Interviewer: The target is a bacterial Mut7-C RNAse domain-containing protein: MQKNQTLHAQQPAPAPRFAADAMLGRLATWLRLLGYDTFYQRDIEDSDLADIARREGRILLTRDVQLTKRRGLRTLLIESDDVWEQLRQVVRTYHLRRSPEQARCPRCNTPLHPLSRTAAQARVPEYVWRTRQTFRECPTCQRVFWRGTHIDDIEARFAALFQEEEKPPDG

The starting design is an 80-residue minibinder: QTEFEEALKFFEEKFKLFKEGKLSRKEASNYLFQGFFYLLENGVISIDEFFSYDDMDDEQIEELKKEFIDIFRDYIEKQQ

Backbone model:
Amino acid sequence: MQKNQTLHAQQPAPAPRFAADAMLGRLATWLRLLGYDTFYQRDIEDSDLADIARREGRILLTRDVQLTKRRGLRTLLIESDDVWEQLRQVVRTYHLRRSPEQARCPRCNTPLHPLSRTAAQARVPEYVWRTRQTFRECPTCQRVFWRGTHIDDIEARFAALFQEEEKPPDG
Amino acid sequence: QTEFEEALKFFEEKFKLFKEGKLSRKEASNYLFQGFFYLLENGVISIDEFFSYDDMDDEQIEELKKEFIDIFRDYIEKQQ
């Protein structure tokens, strides 16, 4: 499957970075968990949000048509009020890939860091510590994360999102 | 004693330490978040419920603590 392309042109584009308007906090949270740098502040004014998106080269996600009309912005008008449909729209529009190793803190937008099992021992319930292999911590807020045995519903929803983006091999 | 009873005791002890002034408000808030995350992982609350609790600020720690303990105890009782 080799195409006639230059070697440097085959490098993947950098992952998109987002800014979400005040109404899209849950979408921002999910994008962070998927590993995408997503600026969000609940009380930000529209002009400040737009300035941040311009200055930092972020795609502005909004349900406000007037924000999409501001000059010098890359925007996506979010069509649904359902967070899963919102996430589907963003994943399809920007061809997002799953990056679970690059998950970010849903509150702080900071990349999560590995936390050793020894360091986690006193910070989680005993049964969780005995049964989970991998712990992570936000270096900003010190929240601790792990993968549970009942996360399968969440993983199935993520798989469905990325399966629709990636065409089946035979289809 | 089940793993859920062990987990509830862990969180109750952290909230006791907070009441005694031995944990900061930020630390107590982090254990509340961890507790709701535990409930989410185990299918006790929905993802929408989880984020609704995470949106509440640190001023609401006592209200959130009560809600967390009530949900968790109800779940344990239904498993018996």

Where do they meet?

Designer: The binder's first helix lies against target residues Arg123 to Tyr127. Its second helix crosses target Cys141 to Gly148, and the following loop reaches target Trp30, Arg107 and Arg143. All structures and binding outcomes here are predicted, not measured.

Interviewer: Each round modifies the best design so far, the parent sequence. First comes F10I+F33L+Q34E+I47R. Binder Phe10 covers target Arg123 to Pro125, Phe33 meets target Arg143 and Phe145, Gln34 hydrogen-bonds to target Arg123's backbone, and Ile47 rests on target Trp30. In which direction do these swaps push binding?

Designer: Sharply downward, in the prediction. No reliable pose emerges, so no single swap can be blamed.

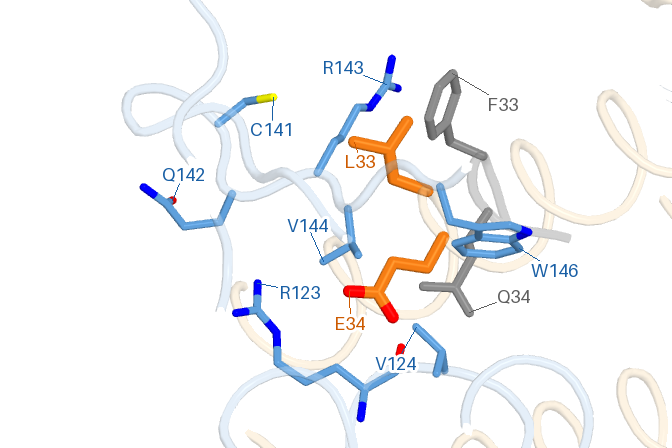
F33L and Q34E overlaid on the parent's pose, with old side chains gray, new ones orange, and target residues, including Arg123, Arg143 and Trp146, blue. Dashes in these pictures mark polar contacts in a single prediction; only those that persist from model to model count as bonds in the text.

Interviewer: Consider E41Q. In the binder's second helix, Glu41 forms a salt bridge with target Arg132 and hydrogen bonds with target Trp146 and Gly148. Does the swap raise, lower or preserve binding?

Designer: It lowers predicted binding. Gln41 bonds to target Trp146's backbone, but the salt bridge disappears and binder Gln34 leaves that tryptophan. Those losses may explain the cost in this parent sequence.

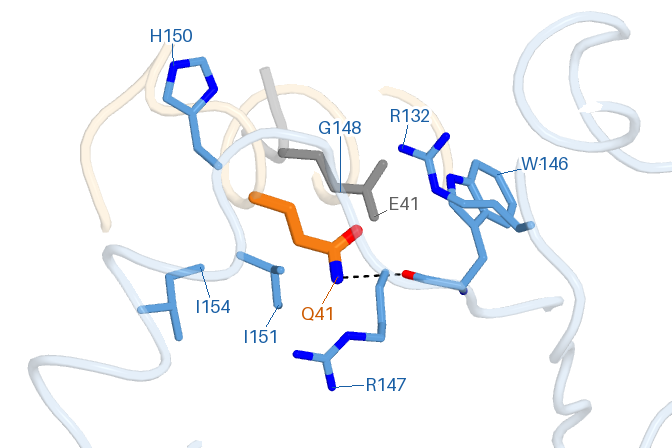
E41Q beside target Arg132, Trp146 and Gly148.

Interviewer: Binder Glu3 lies against target Tyr127, while binder Asn42 grazes target His150. Is E3L+N42H expected to keep, gain or lose binding?

Designer: Likely to lose a great deal. Leu3 still meets Tyr127, and His42 skims target Arg132 and His150, so the contacts don't explain the drop.

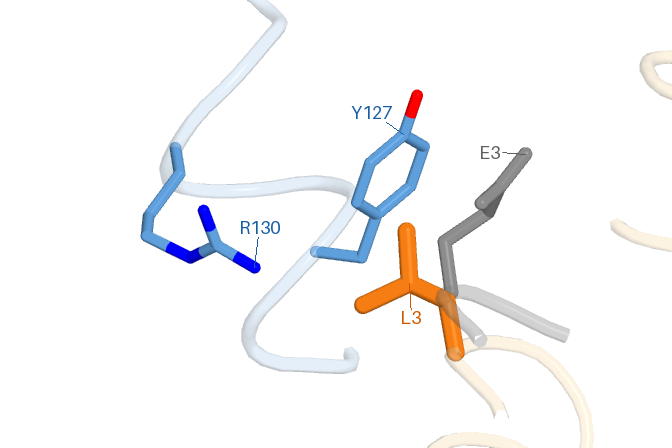
E3L beside target Tyr127 and Arg130.

Interviewer: Asp48, in the binder's loop, only brushes target Arg26. Would D48E be a step backward?

Designer: Yes, modelled binding worsens. The longer side chain brings its negative charge near target Asp82, which may repel it.

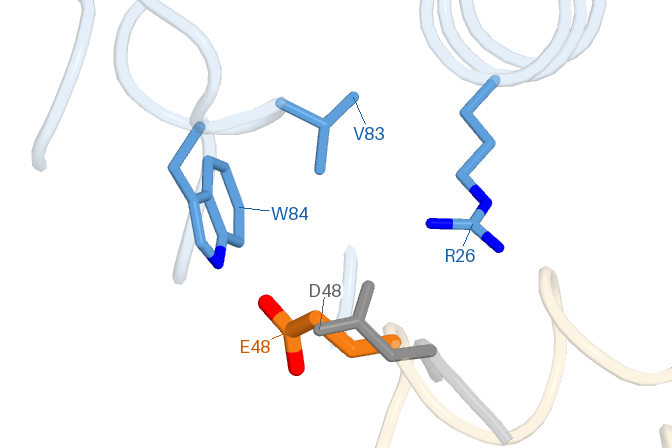
D48E with target Arg26, Val83 and Trp84.

Interviewer: Next is F10V+F37Y+E41Q+I47V. Binder Phe37 leans on target Trp146, while Phe10, Glu41 and Ile47 have target partners including Pro125, Arg132 and Trp30, respectively. Does this reduce the binder's hold?

Designer: Yes, the predicted hold is greatly reduced. Tyr37 adds a bond to target Trp146's backbone, Gln41 reaches target Arg147 and Ile151, and Val47 adds target Val83. However, Val10 moves to target Tyr127, and the binder loses contacts with target Pro125 and Cys141. The interface seems to shift, with the new contacts failing to compensate.

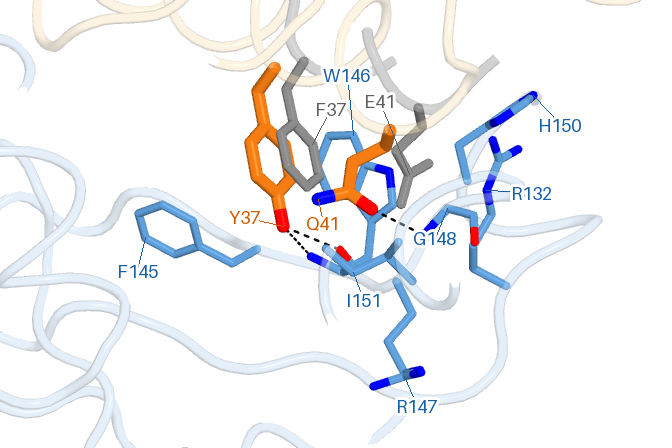
E41Q and F37Y near target Arg132, Phe145 and Trp146.

Interviewer: F37V alone removes the binder ring resting on target Trp146. Which way does binding move?

Designer: Steeply downward in the model, with no dependable pose. A short, branched valine probably cannot fill the space against this aromatic patch.

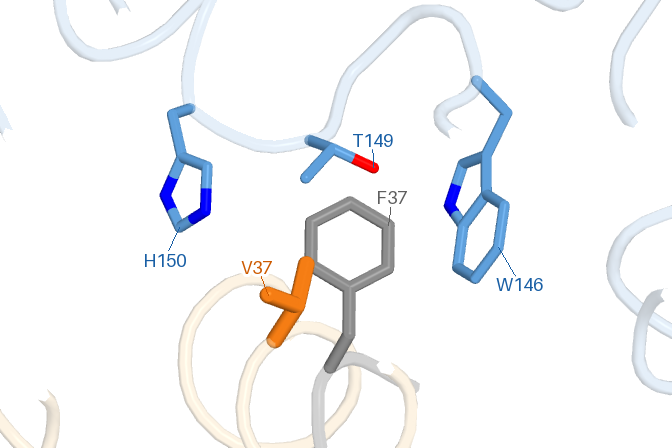
F37V with target Trp146, Thr149 and His150.

Interviewer: Consider F11L+F37Q, replacing that same ring and binder Phe11, which touches target Pro125. Does it raise, lower or preserve binding?

Designer: It lowers computed binding. Gln37 still reaches target Trp146, but Leu11 has no lasting contact, and binder Ala7 slides from target Pro125 to Tyr127. Either missing ring could be responsible.

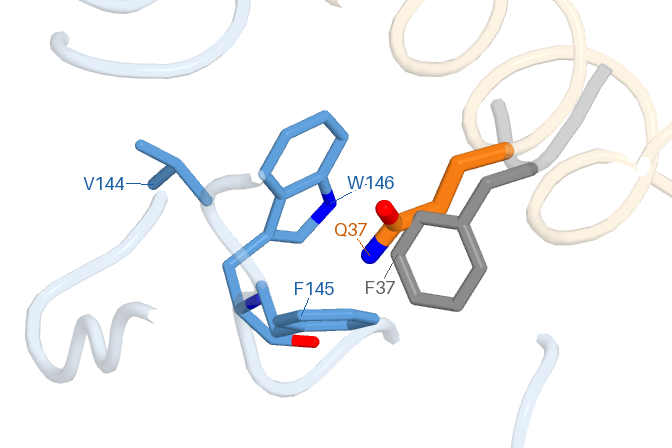
F37Q beside target Val144, Phe145 and Trp146.

Interviewer: Binder Lys26 touches target Cys141 and hydrogen-bonds to Gln142 next to it. Asp58, in the binder's third helix, grazes target Arg107. Should K26E+D58Q keep, gain or lose binding?

Designer: It is expected to lose binding. Glu26 gains a salt bridge with target Arg107, while Gln58 has no stable partner. The new charge pair may not repay the lost contacts.

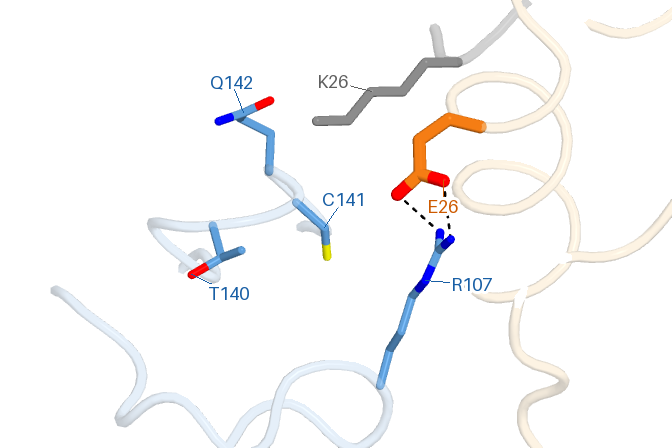
K26E with target Arg107, Cys141 and Gln142.

Interviewer: Binder Glu6 lightly touches target Tyr127 and Arg130. Binder Phe10, Phe33 and Asp58 sit by target Pro125, Phe145 and Arg107, respectively. Would E6D+F10D+F33M+D58T be a step backward?

Designer: Yes, predicted binding worsens. Asp6 pairs with target Arg130, Asp10 bonds to target Tyr127, Met33 keeps the old ring's partners, and Thr58 makes no steady contact. Binder positions 7, 10 and 11 all leave target Pro125, and losing that nonpolar cover plausibly outweighs the polar gains.

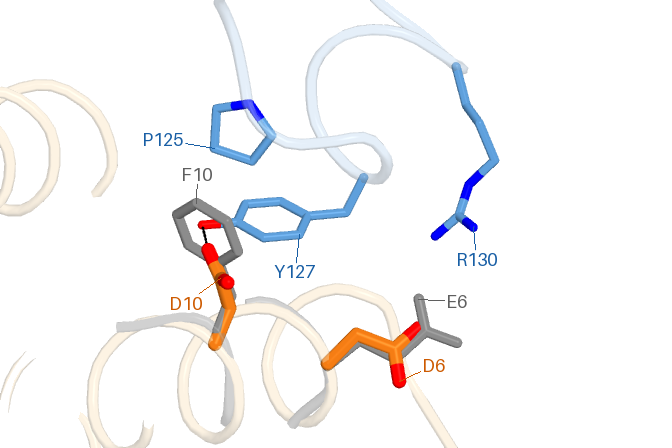
F10D and E6D near target Pro125, Tyr127 and Arg130, with the old binder overlaid on the new pose.

Interviewer: Asp54, in the binder's loop, forms salt bridges with target Arg107 and Arg143. Does D54N loosen the hold?

Designer: Yes, the modelled hold is reduced. Asn54 hardly reaches either arginine, and binder Tyr38 loses target Trp146. Asparagine is similar in size but neutral, which suggests the charge matters.

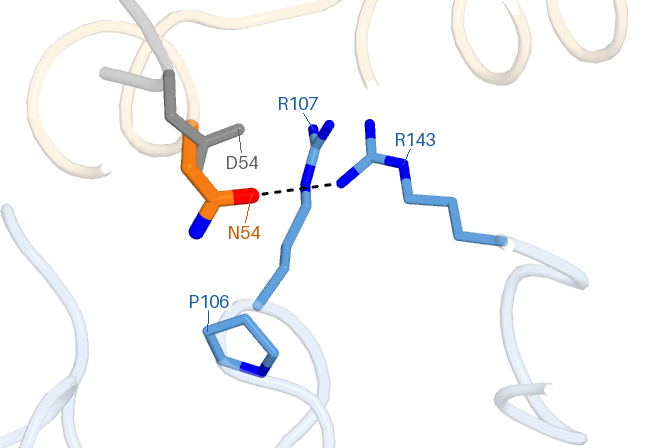
D54N beside target Pro106, Arg107 and Arg143.

Interviewer: Tyr38, in the binder's second helix, sits against target Val128 and Trp146. In which direction does Y38F push binding?

Designer: Upward, by prediction, and this becomes the parent sequence. Phe38 keeps both partners and adds target Tyr127. Binder Ile47 also gains target Ile154, and binder Ser52's backbone bonds to target Thr29. Without its hydroxyl, the ring probably settles better among these largely nonpolar neighbours.

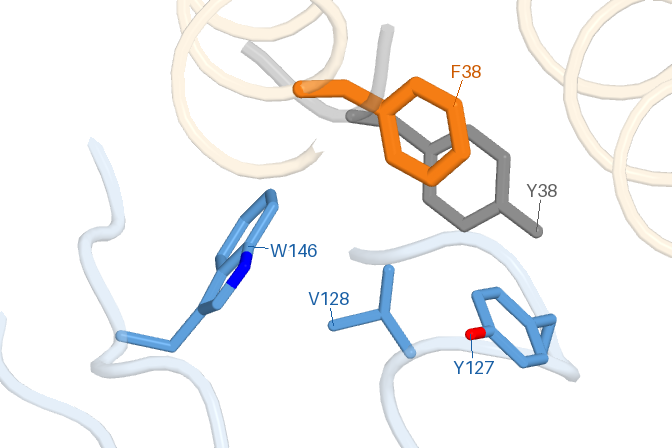
Y38F among target Tyr127, Val128 and Trp146.

Interviewer: Consider D54L. Binder Asp54 now lies against target Arg107 and forms a salt bridge with it. Does binding rise, fall or hold?

Designer: Predicted binding falls sharply. Leu54 only skims target Thr29 and Arg143, and binder Phe37, Leu40 and Ile47 each lose a contact. As with asparagine, the missing charge is a likely cause, and leucine cannot offer side-chain hydrogen bonds either.

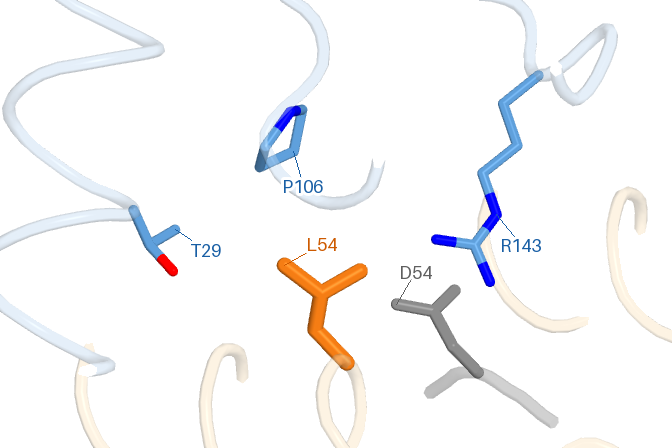
D54L near target Thr29, Pro106 and Arg143, with the old binder overlaid on the new pose.

Interviewer: Binder Asp48 now bonds through its backbone to target Arg26, with its charge close to target Asp82. Is D48Q expected to keep, gain or lose binding?

Designer: Likely to lose heavily. Gln48 hydrogen-bonds to Asp82, but binder Ile47 loses target Val83 and Ile154, and binder Phe37 loses target Phe145. Repulsion alone therefore cannot explain this position, and the surrounding packing may matter more.

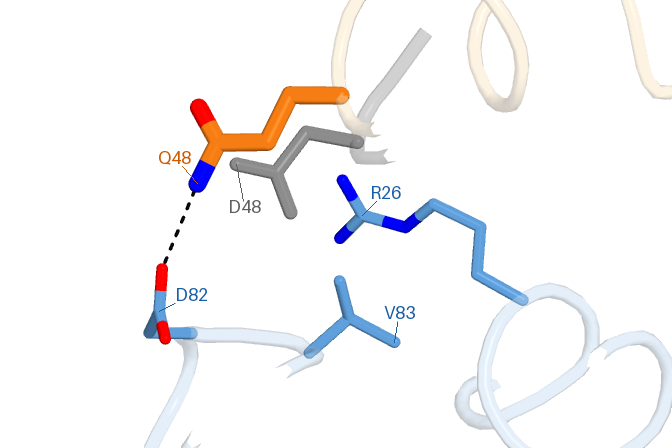
D48Q with target Arg26, Asp82 and Val83.

Interviewer: Binder Lys26 still contacts target Cys141 and Gln142, and binder Glu41 holds target Arg132, Trp146 and Gly148. Would K26Q+E41Q be a step backward?

Designer: No, a predicted step forward, and both swaps join Y38F in the parent sequence. Gln26 bonds to target Cys141's backbone. Gln41 gives up the salt bridge but bonds to both the backbone and side chain of target Trp146. Since E41Q alone fares worse, the gain may come from K26Q, or from Gln41 fitting differently beside binder Phe38.

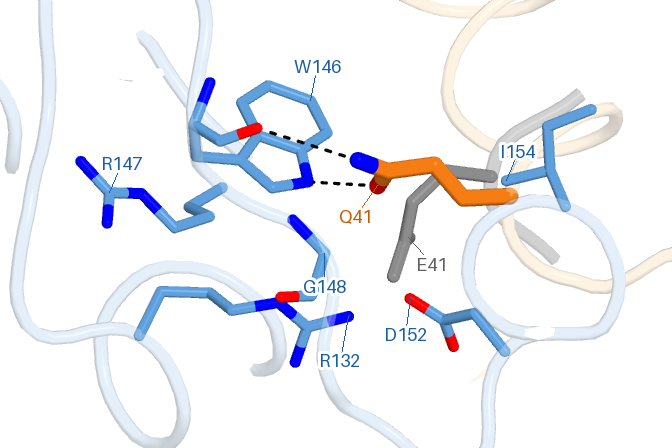
E41Q with target Arg132, Trp146 and Gly148.

Interviewer: Now E6N+D48E+F51D+S52V. Binder Glu6 pairs with target Arg130 but sits near the like-charged target Glu126. Binder Asp48 and Phe51 contact target Arg26, and binder Ser52's backbone bonds to target Arg143. Do these swaps reduce the hold?

Designer: No, the computed hold becomes firmer, and all four are kept. Asn6 bonds to the backbone of target Glu126 and Tyr127. Glu48 remains near target Asp82, but adds target Val83 and a salt bridge with target Arg157. Asp51 just brushes Arg26, while Val52 nestles against target Thr29, Pro106 and Arg107. Binder Phe37 trades target Trp146 for Phe145.

Less repulsion at position 6 and new loop packing may both help. D48E alone lacks the Arg157 bridge, so its value probably depends on its neighbours, and no swap can take sole credit.

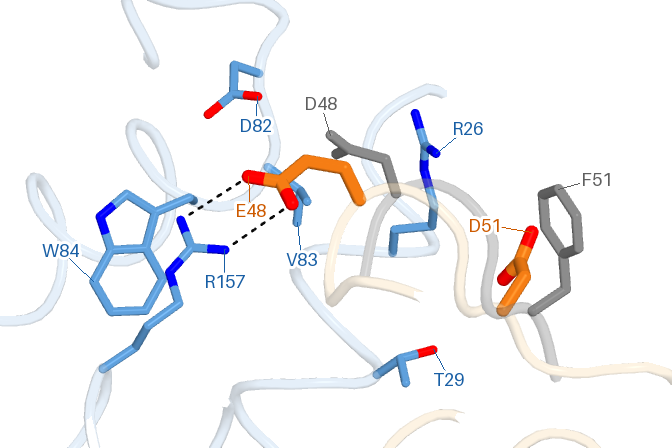
D48E and F51D near target Arg26, Asp82, Val83 and Arg157.

Interviewer: Which design is best overall?

Designer: The one carrying E6N+K26Q+Y38F+E41Q+D48E+F51D+S52V, predicted to bind far better than the start: QTEFENALKFFEEKFKLFKEGKLSRQEASNYLFQGFFFLLQNGVISIEEFDVYDDMDDEQIEELKKEFIDIFRDYIEKQQ

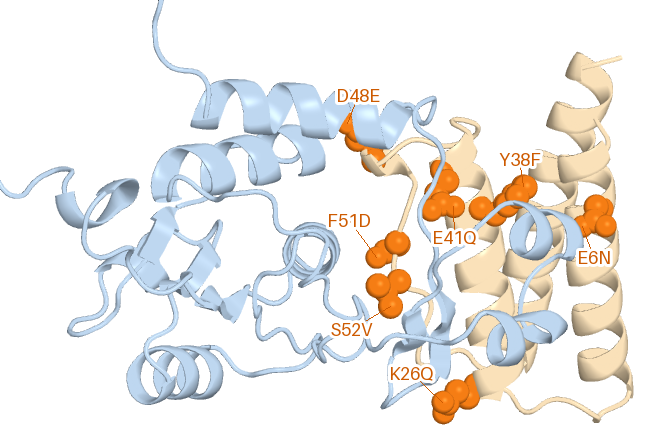
The final complex, with the target pale blue, the binder pale orange, and side chains that differ from the start as orange spheres.

Interviewer: What does this target want from a binder?

Designer: The predictions favor aromatic rings along the binder's first two helices: Phe10 and Phe11 over target Pro125, Phe33 and Phe37 against target Phe145, and Phe38 against target Val128 and Trp146. Single swaps support positions 37 and 38, while the others change only in groups. In the loop, they favor Ile47 against target Trp30 and its nonpolar neighbours, and a negative Asp54 facing target Arg107.

Neutral amides at binder positions 6, 26 and 41, and Glu48 with Asp51 and Val52, are favored only in combination. The predictions argue against shrinking position 37 to valine, removing the charge at 48 or 54, or giving up the cover over target Pro125 for extra polar contacts.